# Docking a Small Helical Binder on a RICIN Domain

## How the starting design sits

The target is a RICIN domain-containing protein from Streptomycetaceae, and the sequence used here may be only one domain of it. The binder is a minibinder of 89 residues, built mostly from helices. Everything below, structures and outcomes alike, is computed rather than measured: these are in silico forecasts of binding, read from how a model scores the interface.

Target sequence: MRREFLFAAAAAAAFTLTATTPASATGQSAATVPSAGSTVRLQQYMSDRCLENVGGVSVSTALCSVRAHDQQWTWTPLAPVGPATLTNRESGLCLDSDADGTVRTSPCVTGTASQQWNYQQAPSGAFQLQDVGTGLCLMGDVDGEAFTVPCRGIGTWVPARAH

Starting design: MRLTEEERELFALLNLDELERFKNSKDEAAFVLVTYAYNMAYALLKHYENNDDDDDDGGFFSREELEEFAEKAREVLEERKKKRRERKR

In the modelled complex, helix 3 of the binder does much of the work. Its F31 and V32 lie against target residues F147 and V149, T35 meets M139, and N39 hydrogen-bonds to the backbone of G140 and V142. Helix 4 adds positive charge: K81 pairs with D141, R74 with D143 and R85 with E145, while R84 hydrogen-bonds to the backbone of T148. Helix 1 is greasier, with L10 and L13 against the hydrophobic stretch near the target's N-terminus, and E7 hydrogen-bonded to Y45.

## Helix 1, helix 4 and the acidic strands

The first candidate carried two swaps, L10I in helix 1 and R84E in helix 4. It ranked lower than the baseline, which stayed in place. Before the change, L10 touched the target's F15 and R84 held the backbone of T148; the model gave no reliable view of what replaced them. A shorter, negative side chain may not suit position 84, but the two swaps came together and neither can be blamed alone.

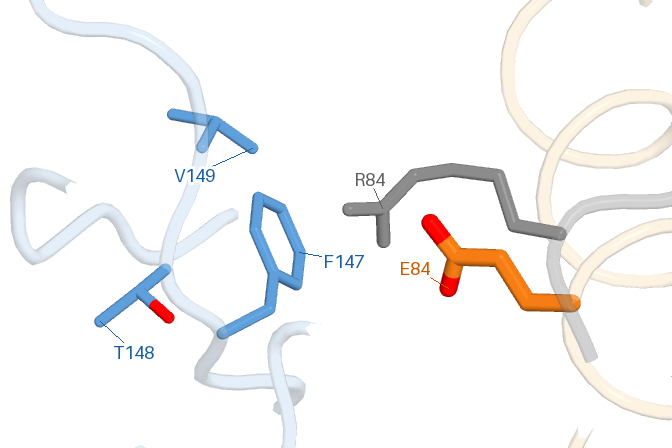
R84E laid onto the earlier pose, with the old side chain in gray, the new one in orange and target residues F147, T148 and V149 in blue. Dashes in these pictures mark polar contacts in a single prediction; the discussion ignores those that don't recur across predictions.

Next came E18D in helix 2 with N39L in helix 3. The model made this pair much less likely to bind, so the baseline held. E18 had only grazed the target, whereas N39 hydrogen-bonded to the backbone of G140 and V142 and lay against D141. Leucine cannot form side-chain hydrogen bonds, which probably hurt, although the new contacts could not be read with confidence.

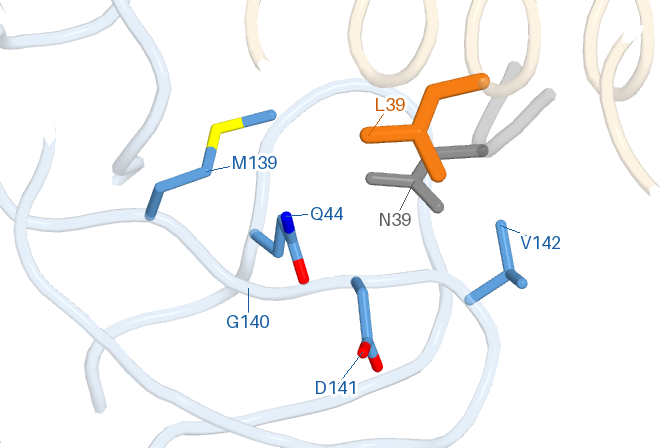
N39L beside target residues Q44, M139, G140, D141 and V142.

The third candidate paired E9D in helix 1 with Y42L in helix 3. It was predicted to impair binding, and the baseline was kept. E9 had made only a faint contact with the target's A14, while Y42 lay against V142. Leucine is smaller than tyrosine and lacks its aromatic ring, so some of that contact may have gone, but the new arrangement was unclear and the swaps were not separated.

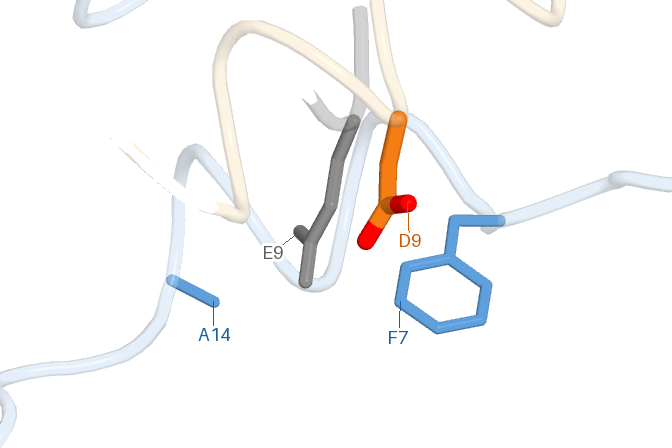
E9D near target residues F7 and A14.

K81E, in helix 4, was then tried alone. It ranked far lower, and the baseline remained. The lysine had formed a salt bridge with the target's D141 and rested on E145. Glutamate reverses the charge, so the likely effect is repulsion where there had been attraction, though no dependable pose showed it directly.

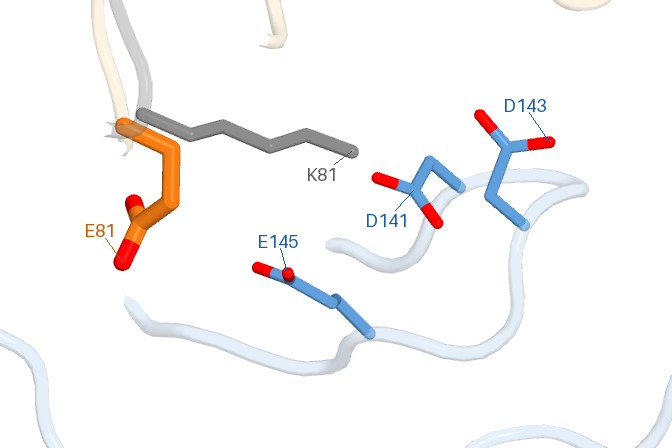
K81E laid onto the earlier pose, with target residues D141, D143 and E145.

## The target's N-terminal stretch

L10R in helix 1 was combined with K46R in helix 3. The model saw practically no difference in binding, and the baseline was not replaced. L10 gave up F15, and the new arginine made only faint contact with A13 and T16. R46 kept the salt bridge to D48, as expected when one positive side chain replaces another. The whole pose also moved: Y38 gained a hydrogen bond to D143 and L77 reached D141, while Y36 left Y45 and T156, and R85 lost its bridge to E145. Gains and losses may have cancelled out.

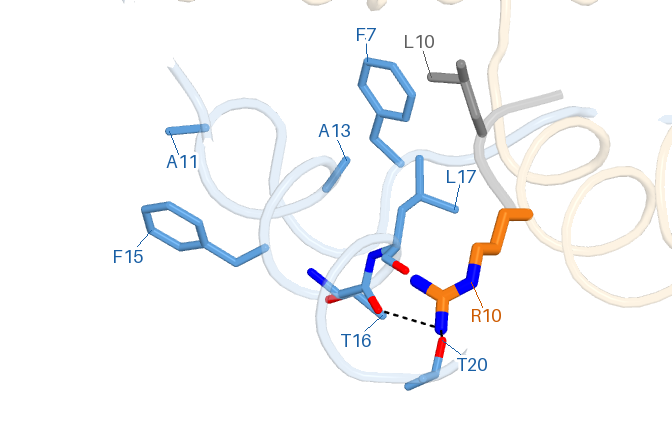
L10R near the target's N-terminal stretch, including F7, A11, A13, F15 and T16.

L13F, also in helix 1, was tested by itself. It came out level with the baseline, which stayed. Leucine had rested on the target's F7 and A11; phenylalanine only grazed F7 and A10. Elsewhere, Y38 gained a hydrogen bond to D143 and R84 lost the one to T148. The larger ring evidently brought no firmer hold on this stretch, and the changes elsewhere may have offset each other.

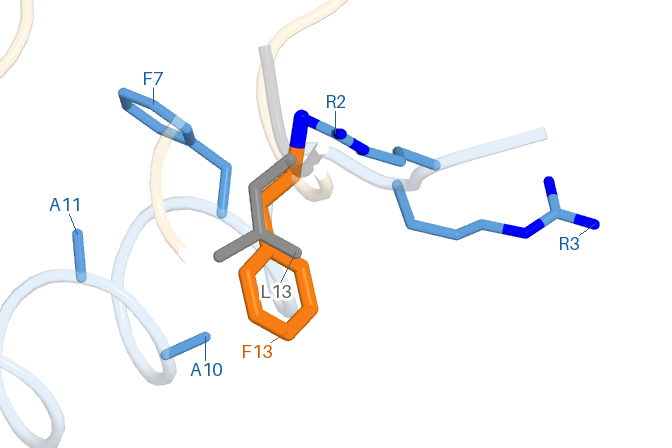
L13F near target residues R2, R3, F7, A10 and A11.

## The face of helix 3

V32A, in the middle of helix 3, was a single swap. It was predicted to improve binding and became the new baseline. Valine had touched M139, V149, P150 and R152, while alanine kept only V149. Fewer contacts went with a better ranking, so the smaller side chain may have relieved some crowding. K81 also gained a salt bridge with E145, a charge pairing that could have helped.

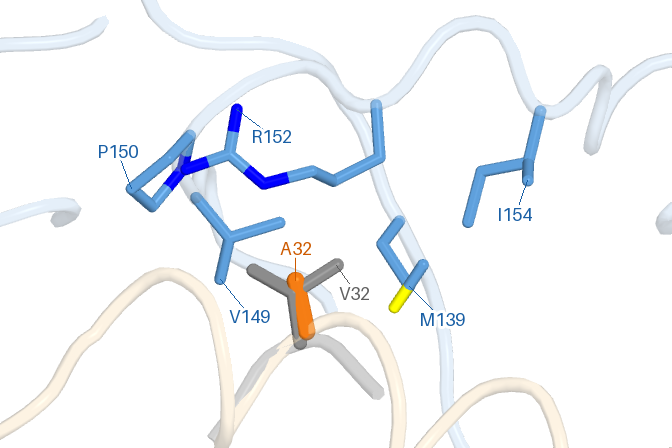
V32A beside target residues M139, V149, P150, R152 and I154.

From that new baseline, A30V changed another helix 3 residue. The candidate was less likely to bind, by the model, and was not carried forward. Neither alanine nor valine made steady contact with the target here. The pose shifted, but the contacts do not explain why the ranking fell.

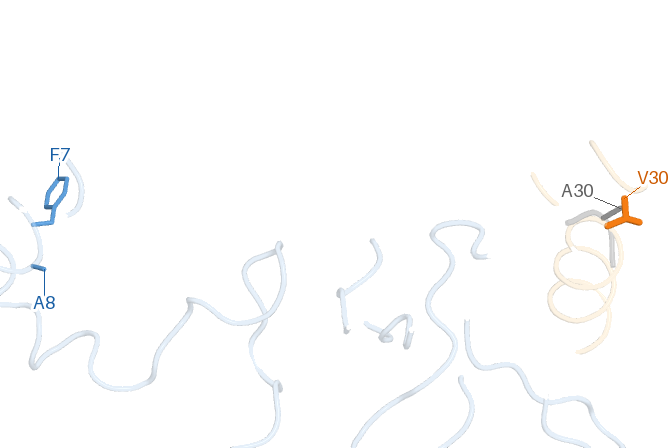
A30V with the nearest target residues, F7 and A8.

## Acidic residues, R152 and M139

K81E returned, now on the V32A baseline. Again it ranked far lower, and the baseline was unchanged. By this point K81 was bridging three acidic target residues, D141, D143 and E145. Putting a negative charge among them probably replaces attraction with repulsion, the same reading as before, though again without a trustworthy new pose.

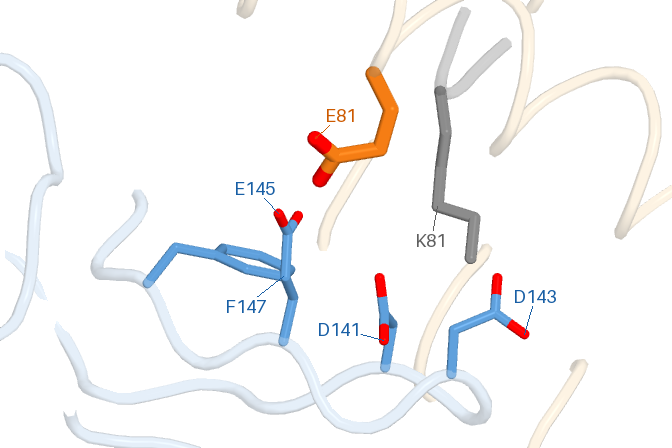
K81E on the V32A baseline, with target residues D141, D143, E145 and F147.

L19W in helix 2 came together with A29Q in helix 3. The pair was predicted to impair binding, leaving the baseline as it was. Position 19 made no steady contact before or after. At position 29, alanine had rested on P150 and R152; glutamine kept P150 and formed a hydrogen bond to R152. Y36 lost its contact with Y45. An extra hydrogen bond clearly did not rescue the candidate, but the contacts do not show which swap cost more.

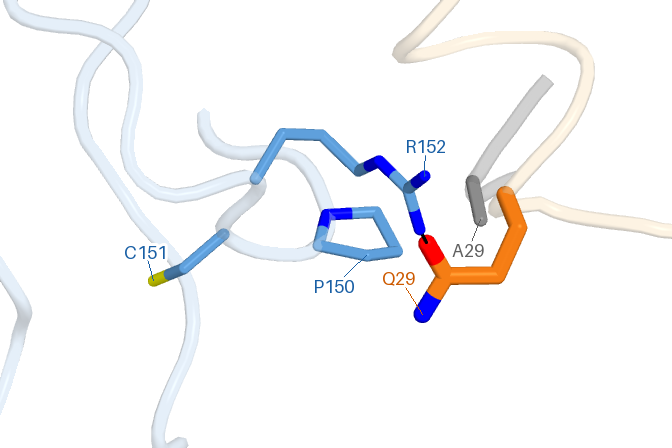
A29Q beside target residues P150, C151 and R152.

The following candidate combined D27H, in a loop, with T35S in helix 3. It ranked far below the baseline, which was retained. D27 had no steady target contact, while T35 lay against M139 and F147. Serine lacks threonine's methyl group, so it probably offers less to those two residues. The new pose was not dependable, and D27H may have contributed.

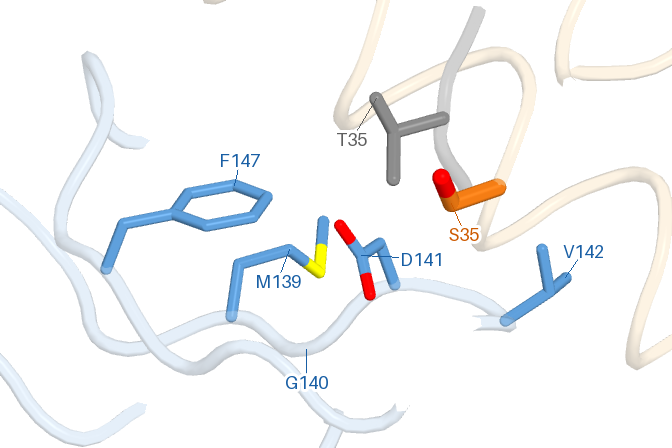
T35S beside target residues M139, G140, D141, V142 and F147.

## Helix 3 and the contacts around it

E18Q in helix 2 was joined by A30V in helix 3. The model ranked this candidate lower, and the baseline stood. E18 lost its contact with the target's F7, and position 30 again touched nothing steadily. As the pose shifted, K81 lost its salt bridge with E145, and K88 lost D100 and its hydrogen bond to T102. Weaker charge pairing may be part of the story, but the swaps cannot be separated.

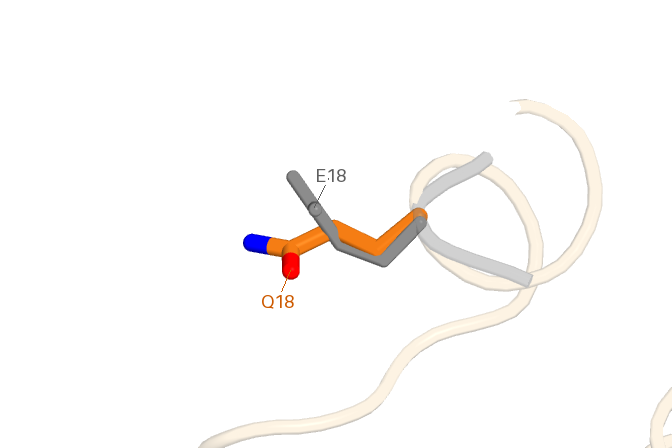
E18Q, with the old binder laid onto the new pose and no target residue close enough to be drawn.

E9Q in helix 1 was then paired with F31Y in helix 3. This made binding much less likely, by the model, and the baseline was kept. Position 9 had no steady contact either way. F31 had rested on F147 and V149; tyrosine lost both. T35 also left F147, and K88 lost D100 and T102 as the pose moved. Tyrosine's added hydroxyl is polar, which may suit this hydrophobic pair poorly.

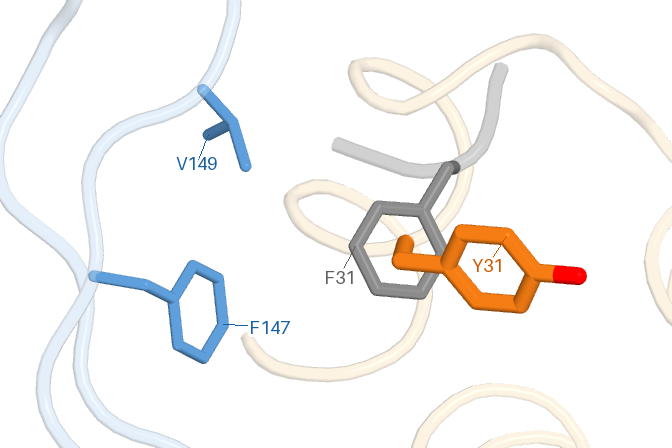
F31Y beside target residues F147 and V149.

A30L in helix 3 and K88H, near the binder's C-terminus, were tried together. Predicted binding was essentially unchanged, so the baseline stayed. L30 made no steady contact, just like the alanine. H88 still lay against D100 but lost the hydrogen bond to T102. That bond may matter little, or the two swaps may have offset each other.

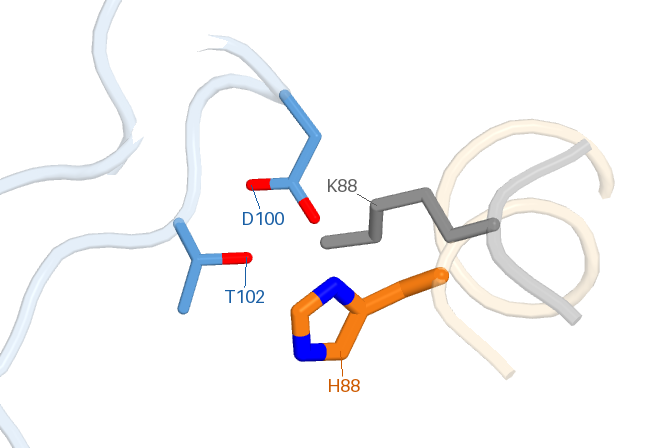
K88H beside target residues D100 and T102.

## R152, M139 and beyond

L33D in helix 3 arrived with F69K in helix 4. The model ranked the pair higher, and it became the new baseline. L33 had touched F15, R152 and I154; aspartate kept R152 and formed a salt bridge with it. The pose shifted, bringing L10 onto I154 and A32 onto R152. Opposite charges at R152 are a plausible reason for the gain. F69K touched nothing on the target before or after, but its share was never isolated.

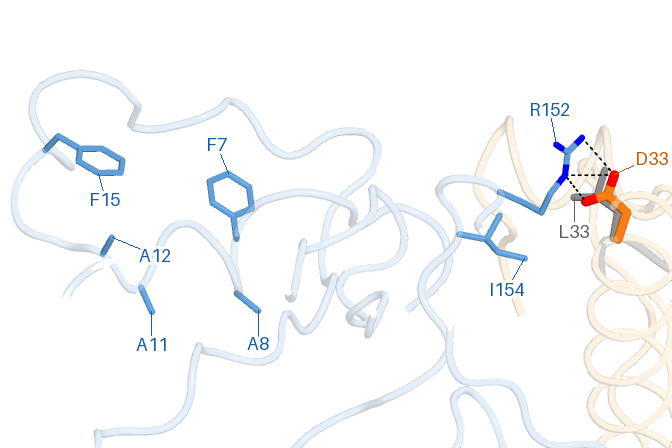
L33D near target residues including F15, R152 and I154.

T35H, tried alone on this baseline, changed the helix 3 threonine again. It was far less likely to bind, by the model, and was set aside. Histidine still lay against M139, D141 and F147, so contact was not lost. N39, however, no longer hydrogen-bonded to the backbone of V142. The bulkier ring may have disturbed that neighbouring interaction.

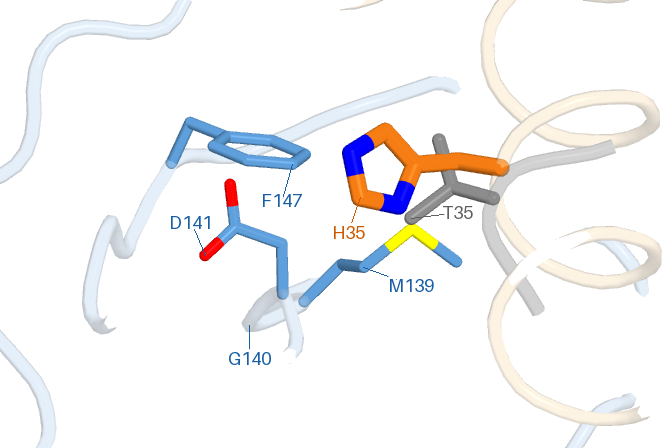
T35H beside target residues M139, G140, D141 and F147.

L13F came back, this time with Y48I at the far end of helix 3. The pair was predicted to improve binding and became the baseline. Neither position made steady contact with the target before or after, so the contacts do not explain the gain. L13F alone had left the starting design level, but the baseline had since changed, so credit stays with the pair.

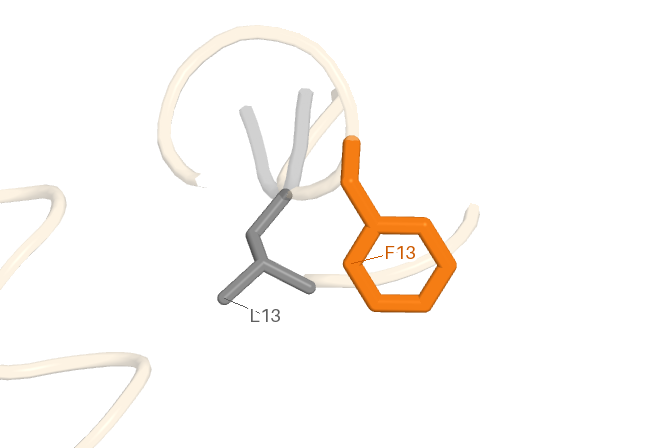
L13F in helix 1, with no target residue close enough to be drawn.

That candidate was the best overall, and the model ranked it far above the starting design. It carried five swaps: L13F, V32A, L33D, Y48I and F69K.

Final design: MRLTEEERELFAFLNLDELERFKNSKDEAAFADVTYAYNMAYALLKHIENNDDDDDDGGFFSREELEEKAEKAREVLEERKKKRRERKR

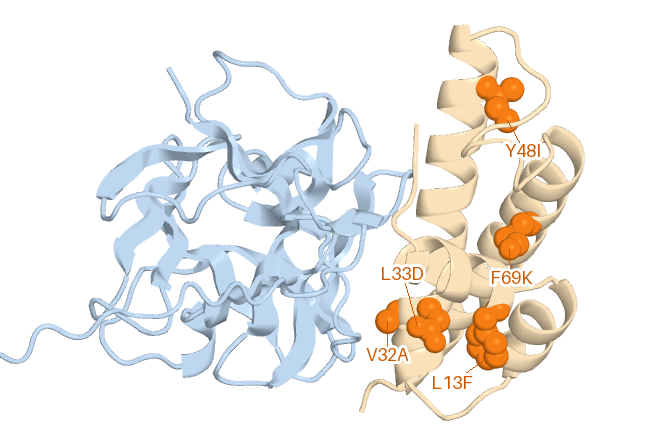
The whole final complex, with the target in pale blue, the binder in pale orange and the side chains that differ from the start as orange spheres.

## What this target wants from a binder

The predictions favor a helix laid across the target's strands, with each side chain matched to its neighbour. At position 31, a phenylalanine against F147 and V149 looks valuable; the tyrosine version fared much worse, though E9Q came with it. At position 32, small is favored: alanine outranked valine on its own.

Position 35 favors threonine. Histidine alone was strongly disfavored, and so was serine alongside D27H, which suggests little tolerance for change in either direction. Position 39 seems to want a side chain that can hydrogen-bond to the backbone of G140 and V142, although leucine was tested only with E18D. A tyrosine at 42, against V142, is favored with similar caution.

Charge gives the clearest lesson. K81 faces D141, D143 and E145, and reversing its charge was strongly disfavored on two different baselines. Near R152, the opposite choice looks better: an aspartate at 33 can form a salt bridge, though F69K shared that gain. The advice is to keep positive side chains facing the acidic residues, offer a negative one to R152, and avoid adding negative charge beside D141 and E145.

Some positions call for restraint. The target's N-terminal stretch seems a weak anchor, since L10R with K46R and L13F alone changed little. Position 30 touches nothing steadily, yet valine there ranked lower, alone and with E18Q, while leucine with K88H was neutral. Residues away from the interface can still matter to the prediction, and contacts alone will not always say why.